# A nanobody against a Frankiaceae prophage CP4-57 regulatory protein

The starting design was a 119-residue nanobody modelled against a prophage CP4-57 regulatory protein from Frankiaceae, possibly just one domain of it.

Target: MASDSSPGPQWARAEDLVSFGDVRATLGLSRQRANVIVSRRDFPAPWLTTSDGQTRLWRRAEVEVWLDEHRPGWRLP

Starting nanobody: QVQLVESGGGLVQPGGSLRLSCAASGFLFSSYDMYWVRQAPGKGPEWLSHMDLELGRTKYTDSVKGRFTISRDNAKNTLYLQMNSLKPDDTAVYYCVAQGDTYPDEKYWGQGTQVTVSS

The nanobody sat with its acidic side chains facing the target's arginines. D33 in CDR1 paired with target R71, while in CDR3, D101 paired with target R33 and R71, and D105 with target R40. CDR2 lay along target G28, S30 and R33, and the binder's Y35, W47 and K59 covered the target's C-terminal loop.

All structures and changes in binding here are computed predictions, not measurements. Numbering is sequential along each chain rather than by an antibody scheme, and every edit is in the binder.

## The edges of the site and CDR2

Trial 1 made Y35K and K59E, and the variant was predicted to bind less avidly than the start. Y35 had rested on target G73, while K59 had hydrogen-bonded to the backbone of target T26 and lain against L76 and P77. No reliable pose emerged. Losing the ring or reversing the charge could each have been responsible, and the start remained the working design.

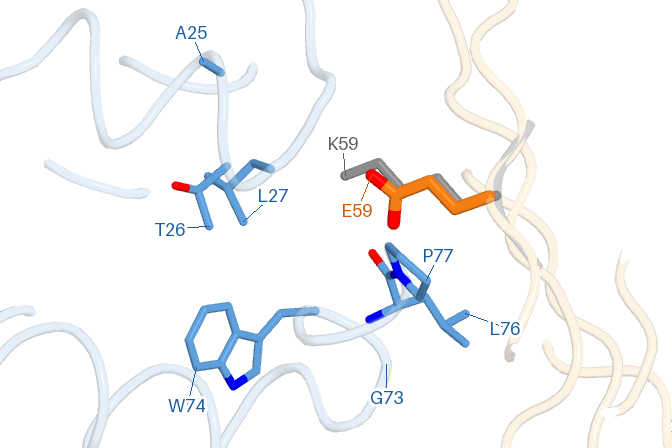
K59E laid onto the earlier pose near target T26, L76 and P77, with the old side chain gray, the new one orange and target residues blue. The close-ups each come from a single predicted structure, whose polar contacts are dashed; only those that persist from model to model count as bonds in the text.

Trial 2 made L53Y and P104D, and per the model, binding moved sharply upward. L53 in CDR2 had only grazed target R33, whereas tyrosine both packed against it and hydrogen-bonded to it. Position 104 in CDR3 had no lasting contact either way. Binder D52 gained a salt bridge to target R33 and Q99 settled against target R71, although some other CDR3 contacts lapsed. The tyrosine was the likelier contributor, but it was not tested alone. Both edits entered the working design.

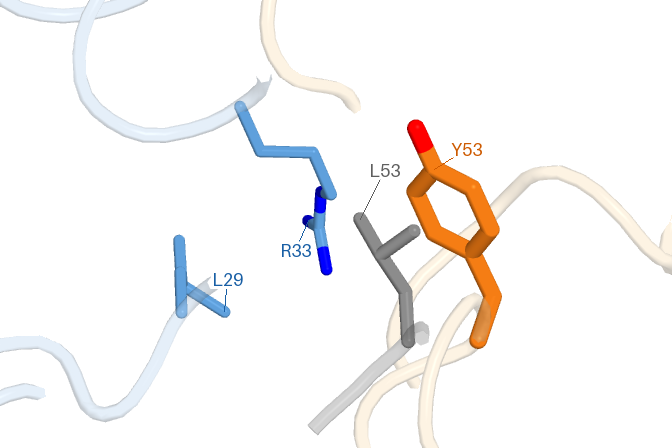
L53Y beside target L29 and R33.

## Around target R33 and R71

Trial 3 set Q99R and D101N against the working design, and the predicted advantage went heavily to the working design. D101 had bridged target R33 and R71 and packed against I37. Asparagine kept the shape but dropped the charge, while arginine at 99 added a positive charge beside target R71. Both plausibly hurt, and the variant could not be placed with confidence.

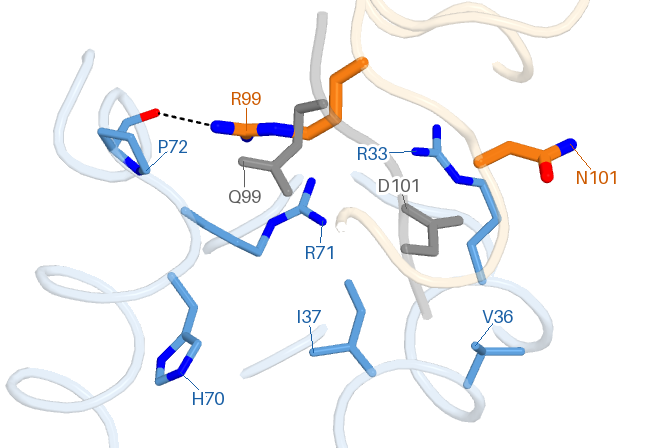
Q99R and D101N near target R33, I37, H70 and R71.

Trial 4 introduced D33L and L55M, and the computed verdict was severe impairment. Binder D33 had by then been pairing with both target R33 and R71, which leucine cannot do. L55 had only brushed target S30, so the lost acid was the stronger suspect, though there was no dependable pose to inspect.

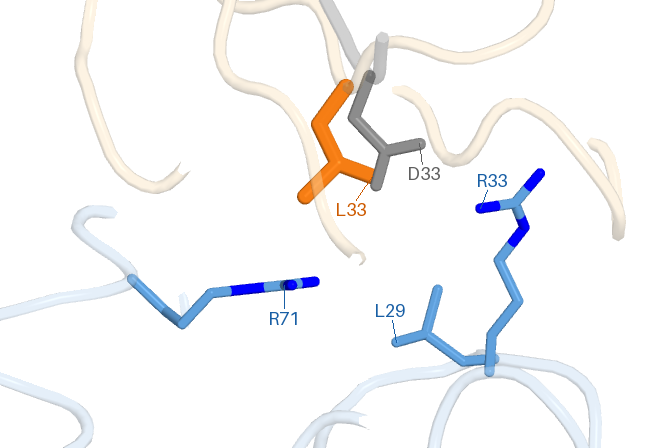
D33L near target L29, R33 and R71.

With Q99E and D101T in trial 5, the binder's predicted hold loosened greatly. Threonine removed the charge that had engaged target R33 and R71. A new acid at 99, which had lain against R71, apparently could not stand in for it, and no convincing complex resulted.

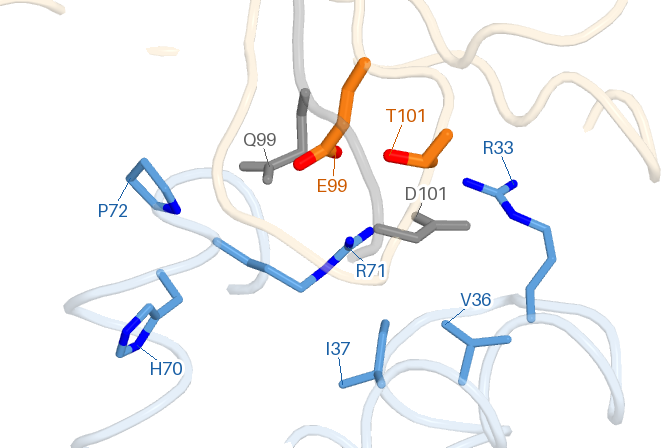
D101T and Q99E near target R33, I37, H70 and R71.

Trial 6 made Y53W and D104Y, giving a binder expected to bind less avidly than the working design. Tryptophan still packed on target R33 but lacked the hydrogen bond that tyrosine had made. Position 104 stayed out of steady contact. This suggested that the tyrosine hydroxyl offered something a bigger ring did not.

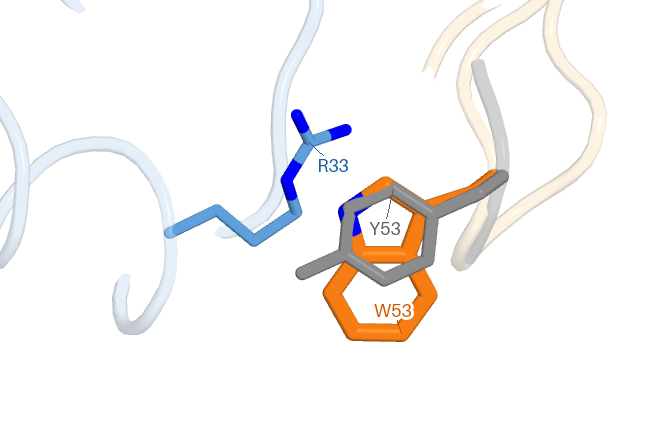
Y53W beside target R33.

Trial 7 made Y53K and T102L, and modelled binding fell steeply. Lysine replaced the ring on target R33 with a like charge. T102 had hydrogen-bonded to target R40 through its backbone, which leucine could in principle also do, though a bulkier side chain might have disturbed the loop. The pose was too uncertain to tell.

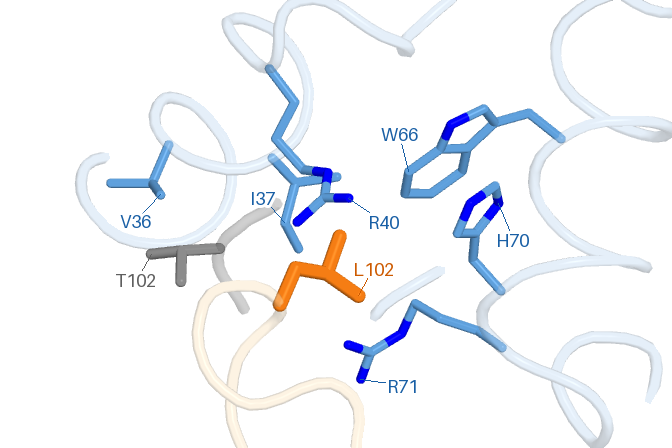
T102L near target V36, I37, R40 and R71.

Trial 8 compared Y53G plus T102L with the working design, and the prediction strongly favored the working design. Glycine left no side chain to meet target R33, and again no reliable pose appeared. Charge repulsion at 53 therefore could not explain both this trial and the previous one. Loss of the tyrosine or the shared T102L could.

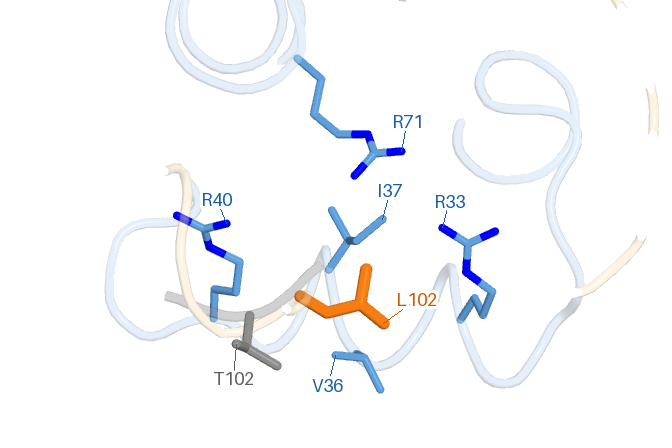
T102L laid onto the earlier pose near target R33, I37 and R40.

Trial 9 introduced D33E and E54D, and the predicted verdict was a large loss of binding. Both kept their charge, but one side chain grew by a methylene and the other shrank by one. Binder D33 had paired with target R33 and R71, and E54 had hydrogen-bonded to target S30 and packed on R33. The variant found no trustworthy pose, suggesting that reach mattered at one or both positions.

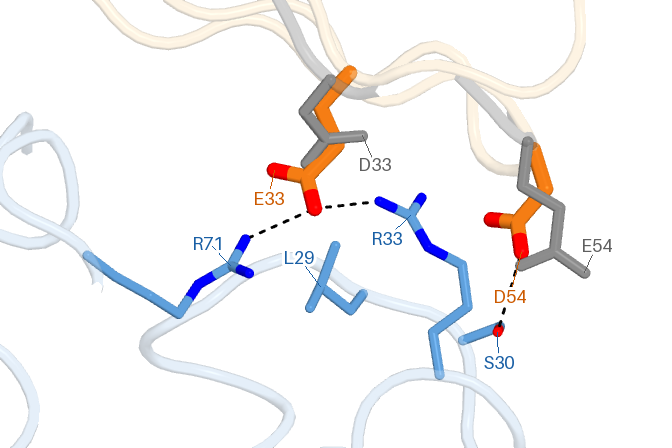
D33E and E54D near target S30, R33 and R71.

With D101H and D104L in trial 10, the modelled hold weakened drastically. Histidine put a bulkier, mostly neutral ring where aspartate had paired with target R33 and R71. D104 had made no steady contact, so position 101 was the more probable cause, although the placement was unreliable.

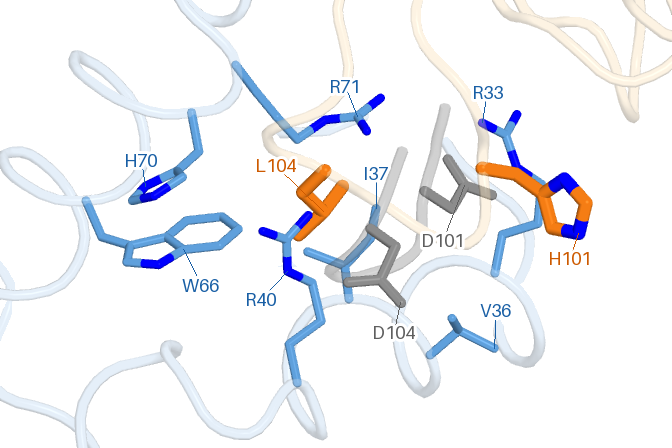
D101H and D104L laid onto the earlier pose near target R33, I37, R40 and R71.

Trial 11 made Y53Q and K59G, and this binder was expected to bind far less avidly than the working design. Glutamine can hydrogen-bond but offers no aromatic face to target R33. Glycine removed the side chain that had reached target T26, L76 and P77. Without a credible pose, neither loss could be singled out.

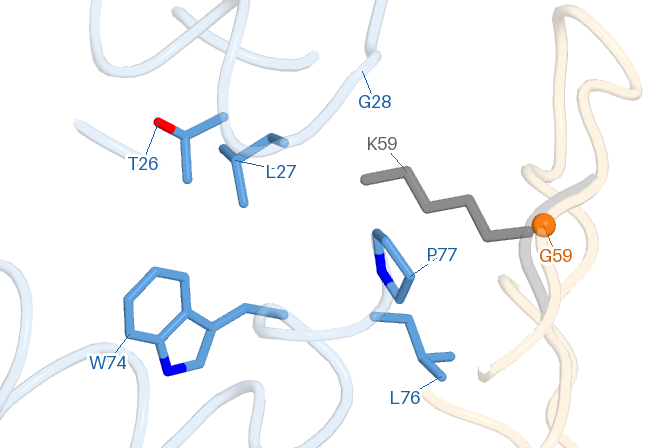
K59G laid onto the earlier pose near target T26, L76 and P77.

## CDR3 along target R40 and H70, and its CDR1 neighbors

Trial 12 made L28T and Y103S, and per the model, binding moved upward. Position 28 in CDR1 had no steady contact before or after. Y103 had lain on target R41 and D42, whereas serine only skimmed R40. Meanwhile, binder G100 regained a backbone hydrogen bond to target R71, and E106 packed on target H70, though it also came near the like-charged D42. The smaller residue may have let CDR3 settle differently, but the edits were not separated. Both were carried into the working design.

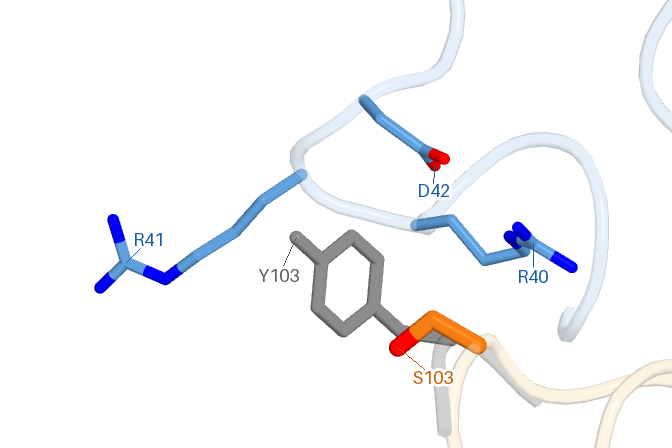
Y103S beside target R40, R41 and D42.

Trial 13 set Y35F and D101R against this new working design, which kept a wide predicted advantage. Phenylalanine removed only the hydroxyl from the ring lying on target G73 and L76. Arginine at 101 reversed the charge facing target R33 and R71, the more obvious reason that no firm pose was found.

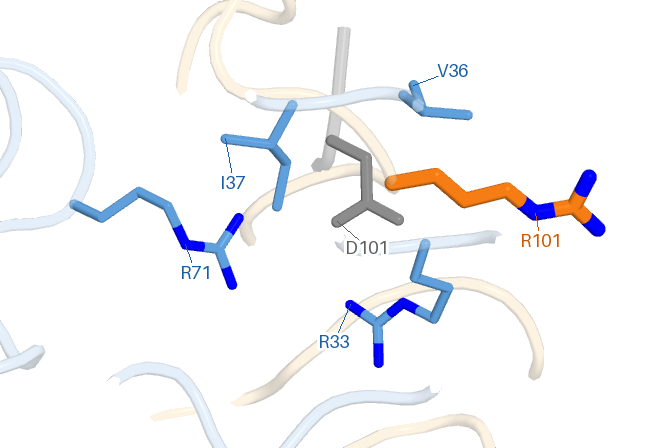
D101R laid onto the earlier pose near target R33, I37 and R71.

Trial 14 introduced S30Y and Q99R, and the computed verdict was major impairment. Binder S30 in CDR1 had no steady contact, but Q99 had hydrogen-bonded to the backbone of target H70 and packed on R71. The pose became uncertain even with D101 intact, which cast suspicion on a positive charge at 99.

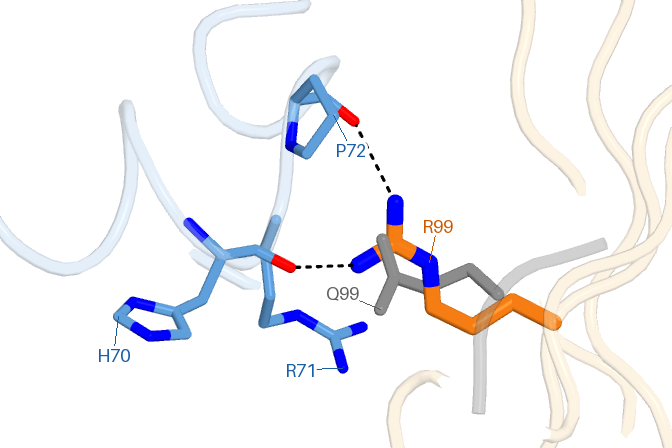
Q99R beside target H70, R71 and P72.

With D104P and E106D in trial 15, the predicted hold loosened. The restored proline packed on target R40 and H70. However, E106 had formed a salt bridge with R40 and a hydrogen bond with H70, and the shorter aspartate held neither. Binder Q99 and G100 also lost their hydrogen bonds to the target. The proline's packing seemed a poor trade for these polar contacts.

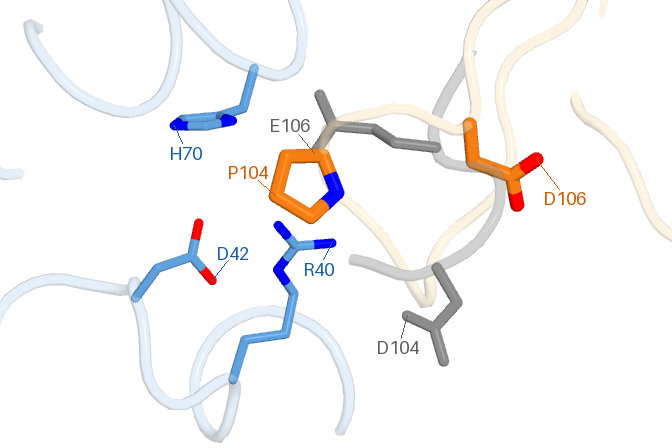
E106D and D104P near target R40, D42 and H70.

Trial 16 made D33K and S103A, and the variant was predicted to bind much less avidly than the working design. Lysine put a positive charge where aspartate had paired with target R33 and R71. S103 had hardly touched target R40, so the charge reversal better explained the lack of a reliable pose.

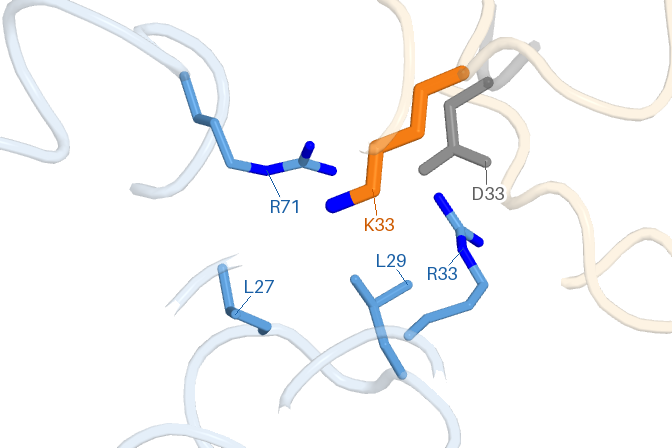
D33K laid onto the earlier pose near target L29, R33 and R71.

Trial 17 made D33E and T102M, and modelled binding dropped sharply. The acid facing target R33 and R71 was lengthened, and a longer, nonpolar side chain replaced the threonine whose backbone had bonded to target R40. No confident placement emerged. D33E had now fared badly with different partners, as had larger residues at 102, but neither had been isolated.

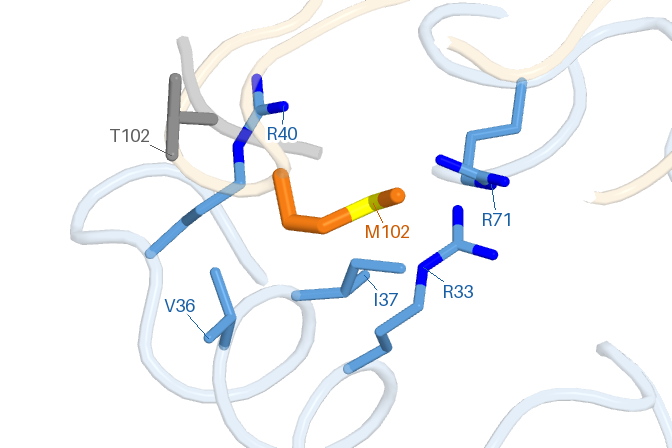
T102M near target V36, I37, R40 and R71.

Trial 18 compared Q99R plus K107Y with the working design, and the predicted advantage lay with the working design by a wide margin. R99 still packed on target R71, but it lost the bond to the H70 backbone and sat close to the positive charges of R40 and R71. Y107 kept the lysine's packing on target P72 and hydrogen-bonded to that residue's backbone instead of H70's. Despite some new CDR2 contacts, binder D33 lost its salt bridge to target R71, and Y35 left target G73 and L76. Repulsion at 99 would fit every trial containing Q99R.

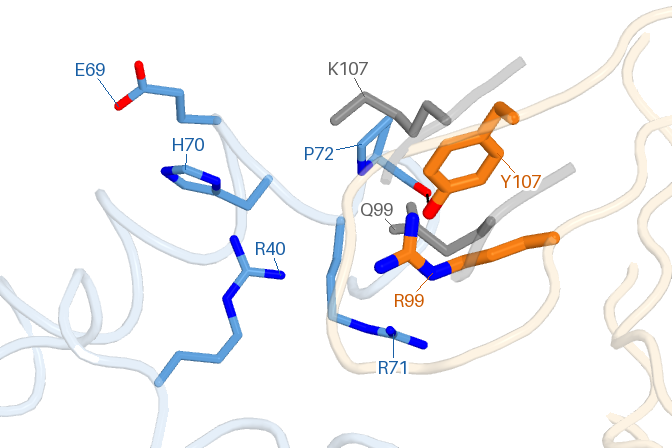
Q99R and K107Y near target R40, H70, R71 and P72.

## What the target wants from a binder

The best design came from trial 12 and carried L28T, L53Y, Y103S and P104D. It was predicted to bind far better than the start, with moderate confidence in its interface.

Final nanobody: QVQLVESGGGLVQPGGSLRLSCAASGFTFSSYDMYWVRQAPGKGPEWLSHMDYELGRTKYTDSVKGRFTISRDNAKNTLYLQMNSLKPDDTAVYYCVAQGDTSDDEKYWGQGTQVTVSS

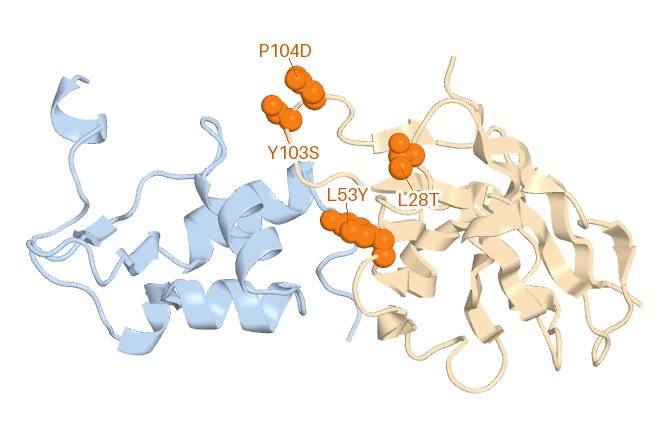
The final complex, with the target pale blue, the binder pale orange and the side chains that differ from the start as orange spheres.

The predictions favored acids of the right length facing the target's arginines: aspartates at binder 33 and 101 for R33 and R71, aspartate at 52 for R33, and glutamate at 106 for R40 and H70. They favored tyrosine at 53, which both covered and hydrogen-bonded to target R33, and neutral glutamine at 99 beside target H70 and R71. Binder G100, D101 and T102 added backbone hydrogen bonds, and a small serine suited 103. Around the rim, the favored design kept E54 on target S30, with Y35, W47, K59 and K107 against the target's C-terminal loop.

The predictions argued against positive charge at binder 33, 53, 99 or 101, removing the acid at 33 or 101, changing the length of the interface acids, and enlarging 102. Because every trial combined edits, these preferences remain inferences, best supported where the same position gave the same result with different partners.